A nanobody against the exodeoxyribonuclease 7 small subunit

The target was the small subunit of bacterial exodeoxyribonuclease 7: MSKTKSFEVAIKELEQVVTQLESDELALERSIELFDQGTKLSQICAEQLEEAQKKIDSLIEKLSVEKQPEA

The starting binder was a 123-residue nanobody: QVQLVESGGGLVQAGGSLRLSCAASGRASDIGIYAWFRQAPGKEREFVAAVTRGGSTDYADSVKGRFTISRDNAKNTVFLQMNSLKPEDTAVYYCAATYINLLSDYDDTYYYWGQGTQVTVSS

In silico complex, binder last:
Amino acid sequence: MSKTKSFEVAIKELEQVVTQLESDELALERSIELFDQGTKLSQICAEQLEEAQKKIDSLIEKLSVEKQPEA
Amino acid sequence: QVQLVESGGGLVQAGGSLRLSCAASGRASDIGIYAWFRQAPGKEREFVAAVTRGGSTDYADSVKGRFTISRDNAKNTVFLQMNSLKPEDTAVYYCAATYINLLSDYDDTYYYWGQGTQVTVSS
Repeated sequence: MSKTKSFEVAIKELEQVVTQLESDELALERSIELFDQGTKLSQICAEQLEEAQKKIDSLIEKLSVEKQPEA
Repeated sequence: QVQLVESGGGLVQAGGSLRLSCAASGRASDIGIYAWFRQAPGKEREFVAAVTRGGSTDYADSVKGRFTISRDNAKNTVFLQMNSLKPEDTAVYYCAATYINLLSDYDDTYYYWGQGTQVTVSS
């Protein structure tokens, strides 16, 4: 995997997968393939959220260090 | 299940042209996007072009104006017309497909992949 899909792109693709899974005329084999693709997209979304949380935690830590009051 | 088989690769002189074909079999009628990617030795696989079911296209900057992607929905076949070829275009070219109908240059958007066809452009 040579470039990282953004959270926004991944969520839009996942929305398309869900829309197709809700189709009235969906064959079982296609449903399984779409679900597999959706699972992979969900993992990308989860990884992007985890990385964002790590960045937020780091920024909060830096802010706390800079603003430590003198006792 | 969808299977993709590329053809049309070969050796060509710089400035020449080639036309690649990709035949999709299996449950291919509902494919939303076909794309071509390429990989040169020692480099990462890169996006070349994509086409939606409705005919919208996207191209990598390095090929824009020289390459044309098209599809024949009745035959489940996608084509890449490559003109004004340069030695830098030498690579294995891969056909890729997905049911997702949003143009994308990310390789992980594409669920199905062919085995590739070699294109070699000599100077």

The site covered a helical surface of the target and its N-terminal loop. The helices offered acidic Glu13, Glu33 and Asp36, basic Arg30, several glutamines, and nonpolar Val17 and Leu34, while the loop supplied Lys3 and Lys5. The nanobody engaged mainly through CDR3, with help from CDR1. Numbering is sequential along each chain.

Every structure and binding outcome here came from computation, with nothing measured experimentally. Each mutant was built on, and compared with, the best design so far, called the template.

The model suggested that Ser104Leu/Asp108Pro/Tyr111His likely diminished binding greatly. In the template, Asp108 formed a salt bridge with target Lys5, and Tyr111 lay against target Glu33, Asp36 and Gln37, hydrogen bonding to Asp36. The mutant could not be placed reliably, but losing the charge and shortening the aromatic side chain were both plausible costs.

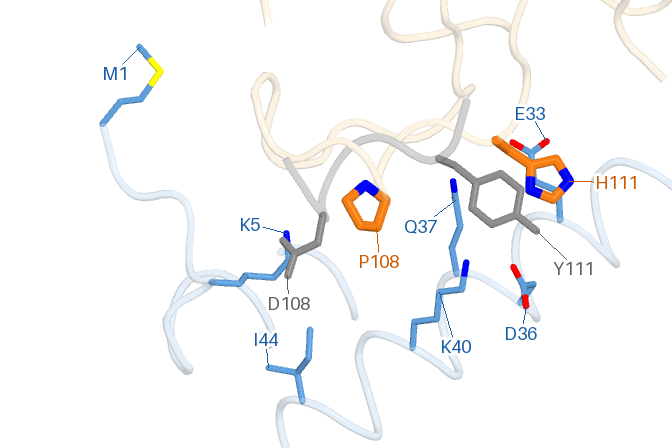
Tyr111His and Asp108Pro, with old side chains in gray, new ones in orange, and target residues including Lys5, Asp36 and Gln37 in blue. Each close-up shows one of several predicted models, with close polar atoms joined by dashes; some don't hold up in repeat predictions, and the text doesn't count them.

In predicted binding, Ile100Val/Tyr106Gln/Tyr111Gly was a large step backward. Binder Ile100 had rested on target Glu13, Val17 and Gln37, and Tyr106 on the target's N-terminal loop and Val9. No dependable pose emerged; stripping two rings while trimming the isoleucine probably removed too much packing surface.

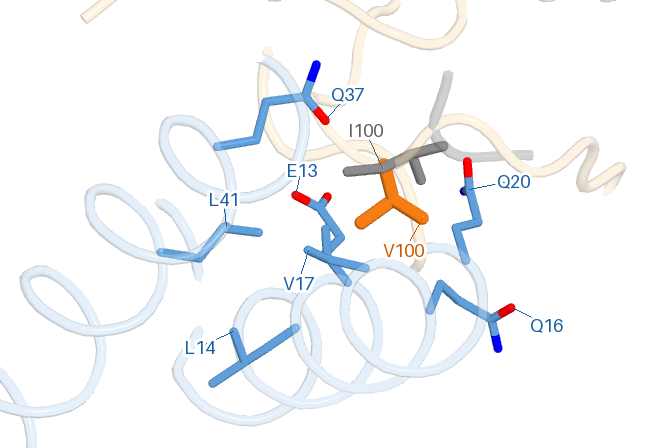
Ile100Val beside target Glu13, Val17 and Gln37.

The Asn101Tyr/Ser104Asp mutations reduced modelled affinity. Binder Asn101 had made a backbone hydrogen bond with target Gln16, while Ser104 only grazed target Glu13. An aspartate near that glutamate may have been repelled, though the mutant's placement was uncertain and the bulky tyrosine could also have contributed.

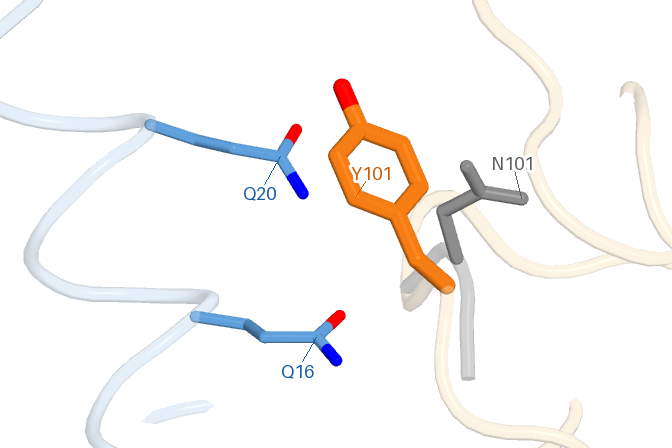
Asn101Tyr beside target Gln16 and Gln20.

Tyr99Asn/Leu102Thr was predicted to leave the nanobody binding more tightly. Asn99 gave up the tyrosine's packing on target Arg30 and Leu34, but kept the backbone bond to Gln20 and added hydrogen bonds to Gln20 and Gln37. Thr102 traded the leucine's contacts with target Lys12, Glu13 and Gln16 for a hydrogen bond to Gln16. Small polar groups apparently suited these glutamines, and both mutations entered the template.

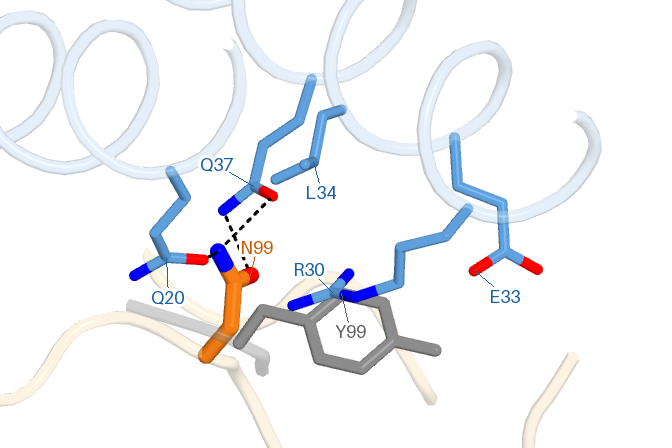
Tyr99Asn among target Gln20, Arg30, Leu34 and Gln37.

According to the structural model, Asp58Asn/Ser104His/Tyr112Phe sharply decreased binding. Binder Asp58, in CDR2, had no persistent target contact, and Ser104 had very little. Phenylalanine removed the hydroxyl through which Tyr112 could bond to target Glu33. With no trustworthy pose, these modest contacts did not explain so large a drop.

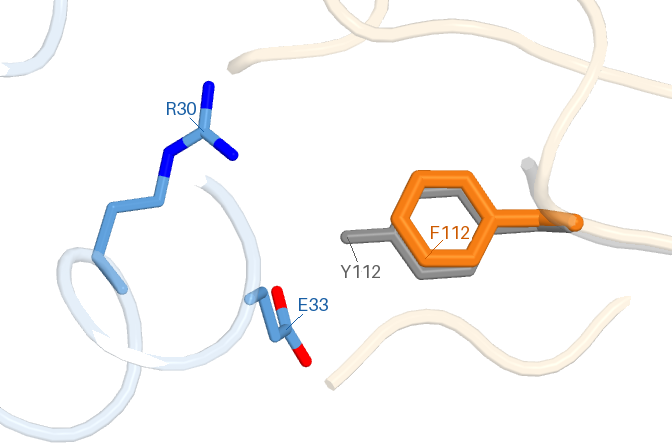
Tyr112Phe laid onto the earlier design's pose, with target Arg30 and Glu33.

For computed binding, Asp58Asn/Asn99Tyr/Tyr112Phe was an improvement on the template. The restored Tyr99 packed against target Arg30, Glu33 and Leu34 and hydrogen bonded to Glu33. Phe112 lost its bond to that glutamate but stayed against it, and Asn58 remained off the interface. The preceding mutant shared two of these mutations, so their effect seemed to depend on what occupied binder positions 99 and 104. The new template carried Asp58Asn, Leu102Thr and Tyr112Phe relative to the start.

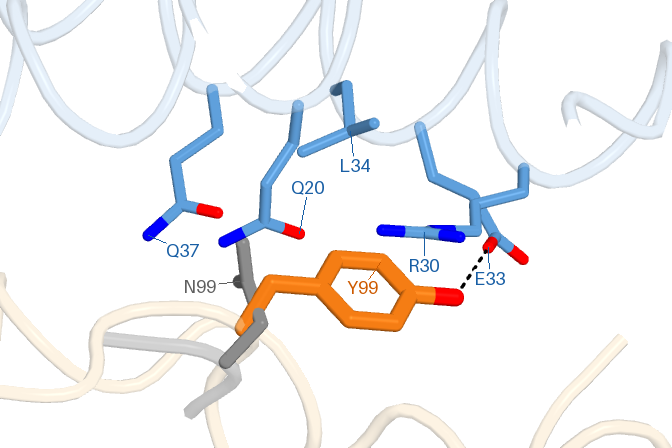
Asn99Tyr among target Arg30, Glu33 and Leu34.

The Asp30Ser/Asp105Glu pair lowered predicted affinity. In CDR1, Ser30 still touched target Arg30, but a hydrogen bond replaced the salt bridge. Glu105 preserved the aspartate's pairing with target Lys3. The lost charge at binder position 30 was therefore the likelier cause, although it was not tested alone.

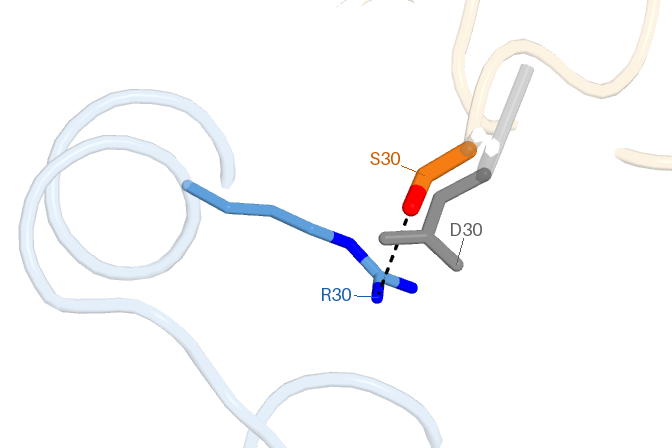
Asp30Ser beside target Arg30.

From what the model said, Tyr99Asn/Tyr106Arg/Asp107Asn likely weakened binding severely, and no convincing complex formed. Binder Tyr99 had covered target Arg30 and Leu34, Tyr106 had lined the target's N-terminal loop, and Asp107 had hydrogen bonded to target Ser2. Besides removing rings, the mutations made CDR3 more positive near the target's lysines, which may have been unfavorable.

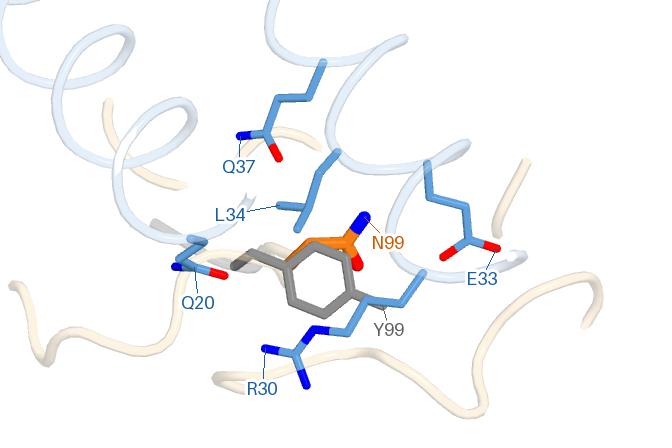
Tyr99Asn with target Gln20, Arg30, Glu33 and Leu34.

Asn101Asp/Asp105Glu/Tyr111Lys was a major setback in modelled binding. Asp101 kept the backbone bond to target Gln16, but position 105 lost its salt bridge to target Lys3 and merely brushed Met1. Lys111 paired with target Glu33 and Asp36 while sitting close to the like charge of target Lys40. The new salt bridges apparently could not offset that repulsion, the missing ring and the other losses.

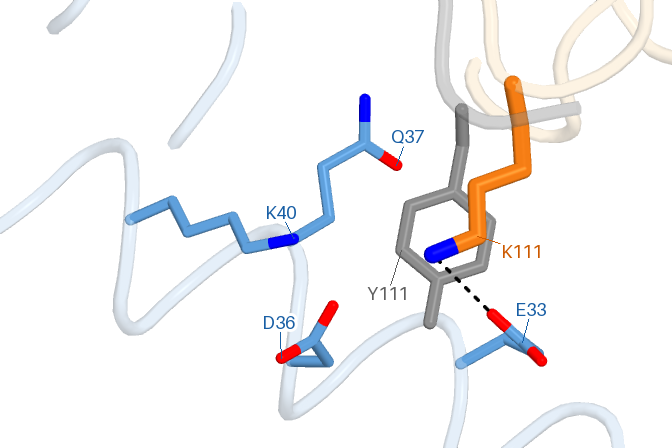
Tyr111Lys among target Glu33, Asp36, Gln37 and Lys40.

The Tyr99His/Thr102Leu/Phe112Tyr mutations greatly reduced expected affinity. His99 hydrogen bonded to target Arg30 but lacked the tyrosine's contacts with Glu33 and Leu34. Leu102 exchanged a hydrogen bond for packing on target Lys12, Glu13 and Gln16, and Tyr112 regained its bond to target Glu33. The smaller ring may have mattered, but its effect was entangled with the two reversions.

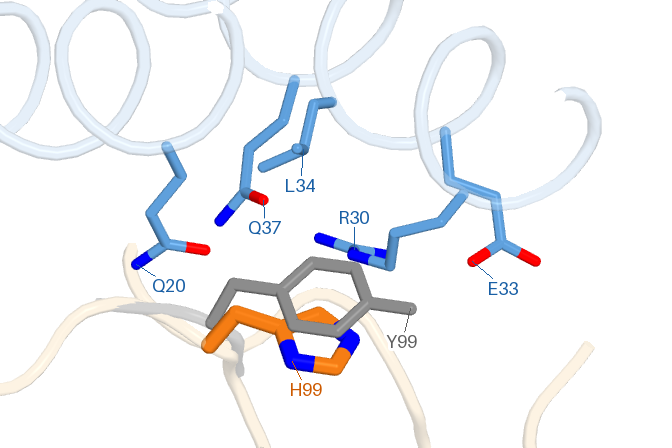
Tyr99His beside target Gln20, Arg30, Glu33 and Leu34.

By prediction, Ile100Trp/Asn101Ser/Tyr106Thr left the nanobody binding far less tightly. Ile100 had fitted against target Glu13 and Gln16, next to the backbone bond from binder Asn101. No reliable pose was found. Tryptophan may have crowded the helix, while threonine probably covered less of the target's loop than Tyr106 had.

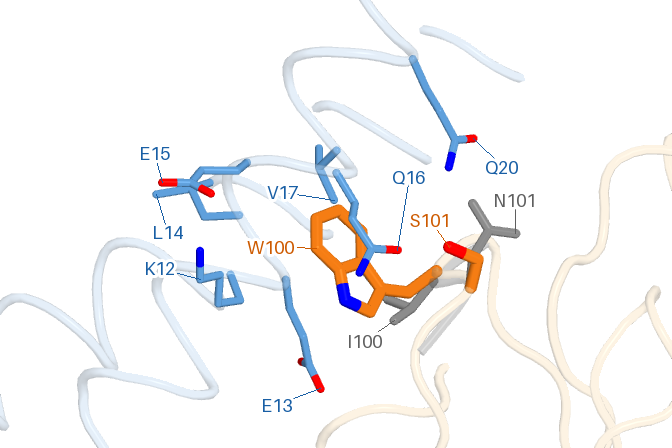
Ile100Trp and Asn101Ser laid onto the earlier design's pose, with target Glu13, Gln16 and Val17.

In the structural model, Asn101Asp/Ser104Thr/Phe112Tyr decreased binding substantially and left the pose unresolved. These binder positions had faced target Gln16, Glu13 and Glu33, respectively. An added carboxylate near an acidic stretch of helix could have hurt, but the old contacts singled out no cause.

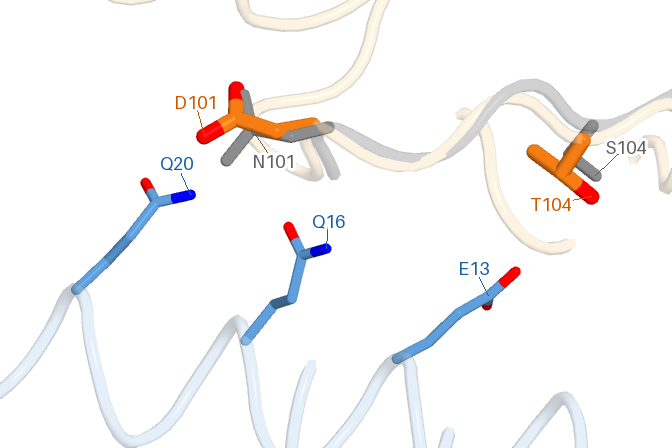
Asn101Asp and Ser104Thr with target Glu13, Gln16 and Gln20.

In terms of predicted binding, Thr102Leu/Phe112Tyr fell far behind the template. Leu102 lay against target Lys12 and Glu13 instead of bonding to Gln16, and Tyr112 again bonded to target Glu33. Elsewhere, binder Gln1 and Glu44 lost hydrogen bonds to target Glu29 and Met1. The two reversions thus sufficed for a large loss without His99, which supported Thr102 and Phe112 as a pair without separating them.

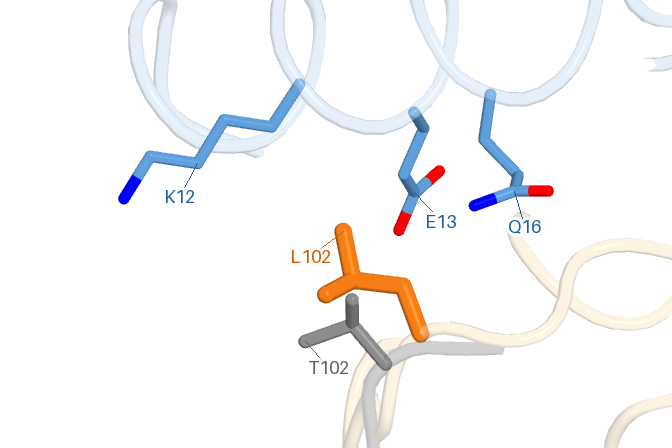
Thr102Leu beside target Lys12, Glu13 and Gln16.

The Tyr99Asn/Ile100Gly/Tyr111Phe combination cut computed affinity steeply. It removed the binder ring lying over target Arg30 and Leu34, the side chain against Glu13 and Gln16, and the hydroxyl directed at Asp36. Glycine may also have loosened CDR3, though there was no credible pose in which to check.

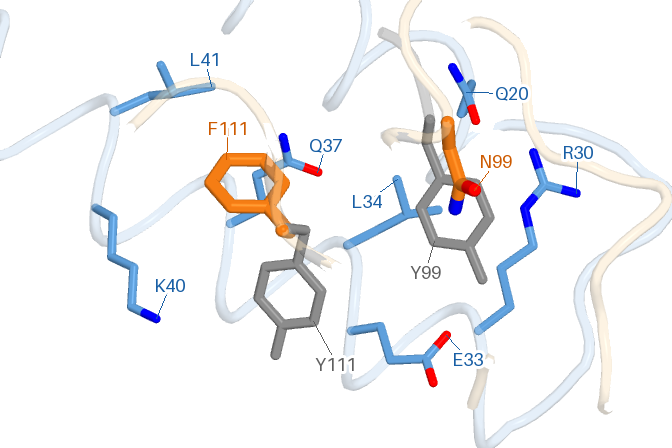
Tyr111Phe and Tyr99Asn laid onto the earlier design's pose, with target Arg30, Glu33, Leu34 and Gln37.

The model indicated that Tyr99Ile/Asn101Asp/Tyr111Asp likely diminished binding by a wide margin, and it could not position the mutant with confidence. Isoleucine could not reproduce the Tyr99 hydrogen bond to target Glu33. The aspartates added negative charge near target Gln16 and, probably more seriously, where Tyr111 had met target Glu33 and Asp36.

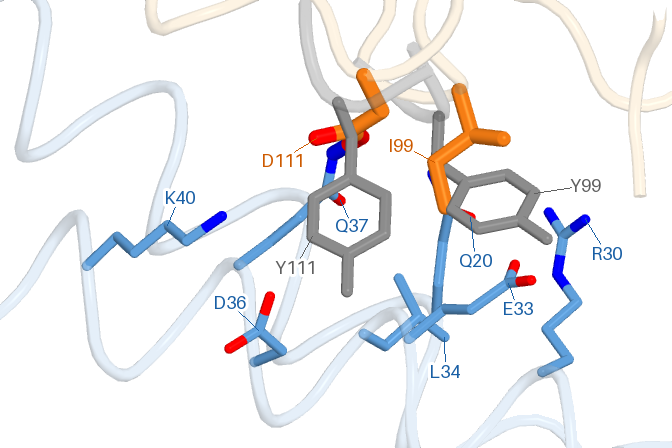
Tyr99Ile and Tyr111Asp with target Arg30, Glu33, Leu34 and Asp36.

Ile33Thr/Thr98Phe/Ser104His was a step forward in predicted binding. Phe98 replaced the threonine's hydrogen bond to target Gln37 with packing against Leu34 and Gln37. His104 reached further than serine, contacting target Val9 and hydrogen bonding to Glu13. Binder position 33 had no lasting target contact before or after. The larger side chains plausibly filled unused space, outweighing a lost bond between Thr102 and target Gln16, although His104 had earlier appeared in a much poorer mutant. All three mutations joined the template.

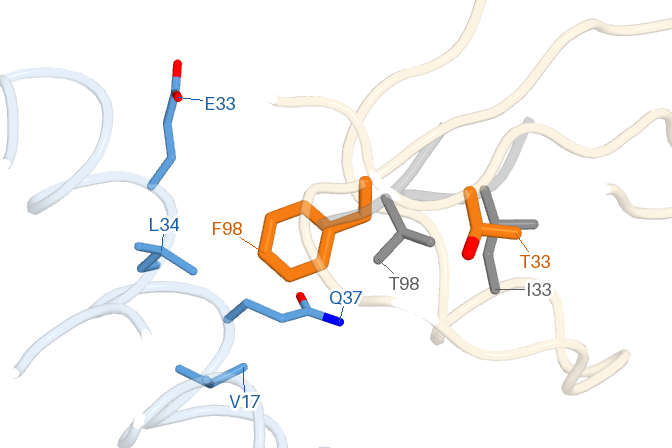
Thr98Phe and Ile33Thr with target Val17, Glu33, Leu34 and Gln37.

The Tyr99Leu/Ile100Asn/Asn101Ala mutations strongly reduced modelled affinity, leaving no well-defined complex. Leu99 lacked the hydroxyl for target Glu33, and Asn100 put a polar amide where isoleucine had packed on target Glu13, Gln16 and Val17. Ala101 was harder to judge, since that position had bonded to target Gln16 through the backbone.

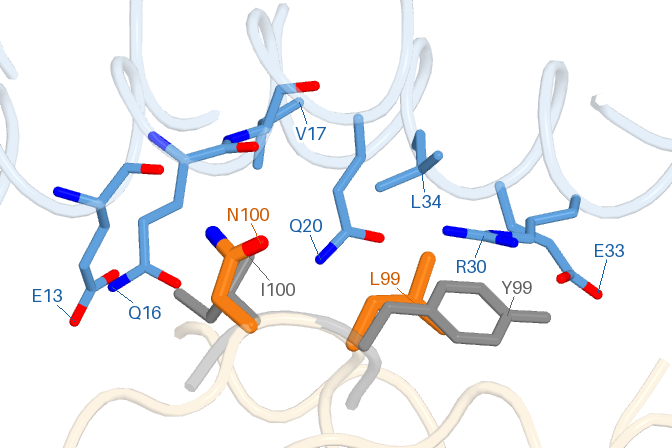
Tyr99Leu and Ile100Asn laid onto the earlier design's pose, with target Glu13, Val17, Arg30 and Glu33.

Thr102Ile/Tyr106Phe/Asp108Asn was expected to leave the nanobody much more weakly bound. Thr102 by then only skimmed target Glu13 and Gln16, and Phe106 retained the ring that had lined the target's loop. Neutralizing Asp108, the partner of target Lys5, was a reasonable suspect, but the mutant's geometry was too uncertain to confirm it.

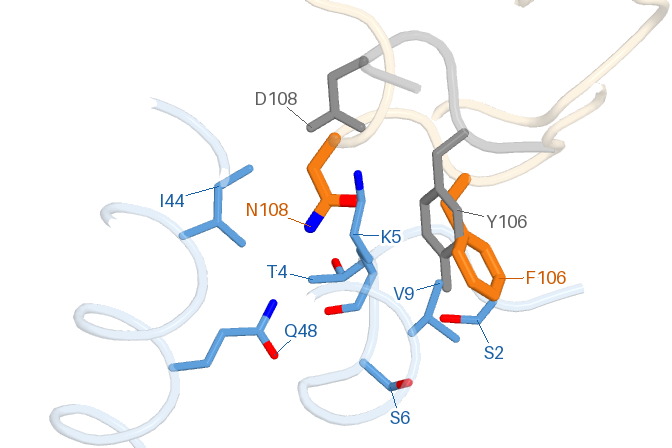
Tyr106Phe and Asp108Asn near target Thr4, Lys5 and Val9.

According to the model, Asp105Glu/Tyr106Leu/Tyr111Phe greatly decreased binding and gave no settled pose. Glu105 kept the charge that paired with target Lys3, but with a longer reach. Leu106 removed the flat ring against the target's loop, and Phe111 the hydroxyl for target Asp36. Several modest changes in fit may have added up.

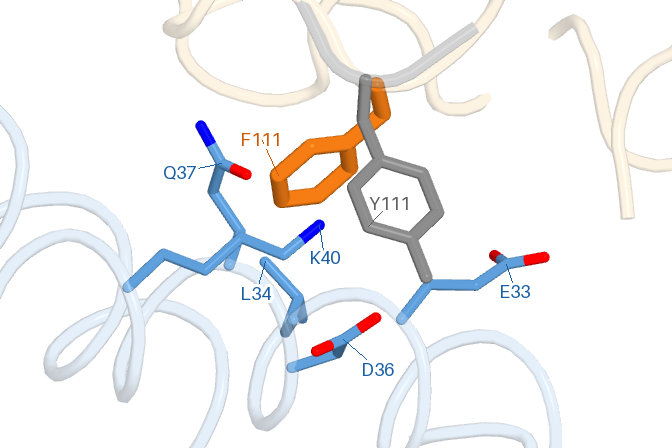
Tyr111Phe laid onto the earlier design's pose, with target Glu33, Asp36 and Gln37.

The best design overall carried Ile33Thr/Asp58Asn/Thr98Phe/Leu102Thr/Ser104His/Tyr112Phe. It was predicted to bind far better than the starting nanobody, with moderate confidence in its interface. Its sequence was: QVQLVESGGGLVQAGGSLRLSCAASGRASDIGTYAWFRQAPGKEREFVAAVTRGGSTNYADSVKGRFTISRDNAKNTVFLQMNSLKPEDTAVYYCAAFYINTLHDYDDTYYFWGQGTQVTVSS

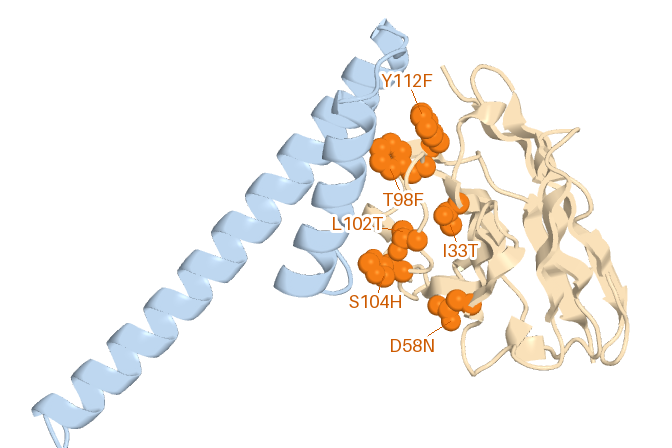
The final complex, with the target in pale blue, the binder in pale orange, and side chains that differ from the start as orange spheres.

The predictions favored a CDR3 that laid rings and nonpolar side chains along the target's helices: Phe98 and Tyr99 around target Leu34, Ile100 at target Val17, and Tyr111 and Phe112 at target Glu33, with the Tyr111 hydroxyl available to Asp36. Binder Tyr106 covered the N-terminal loop. Acidic residues met the target's basic ones, with binder Asp30, Asp105 and Asp108 pairing with Arg30, Lys3 and Lys5, respectively. The preferred combination also had a small polar Thr102, a neutral Asn101 at target Gln16, and His104 reaching target Glu13.

The predictions disfavored mutants that neutralized those aspartates, added acids beside the target's acidic patches, or restored Leu102 and Tyr112 together. Every mutant that altered binder Ile100, Asn101, Tyr106 or Tyr111 fared worse, whereas asparagine served at position 99 in one background. Because mutations always came in groups, these preferences applied more firmly to combinations than to any single side chain.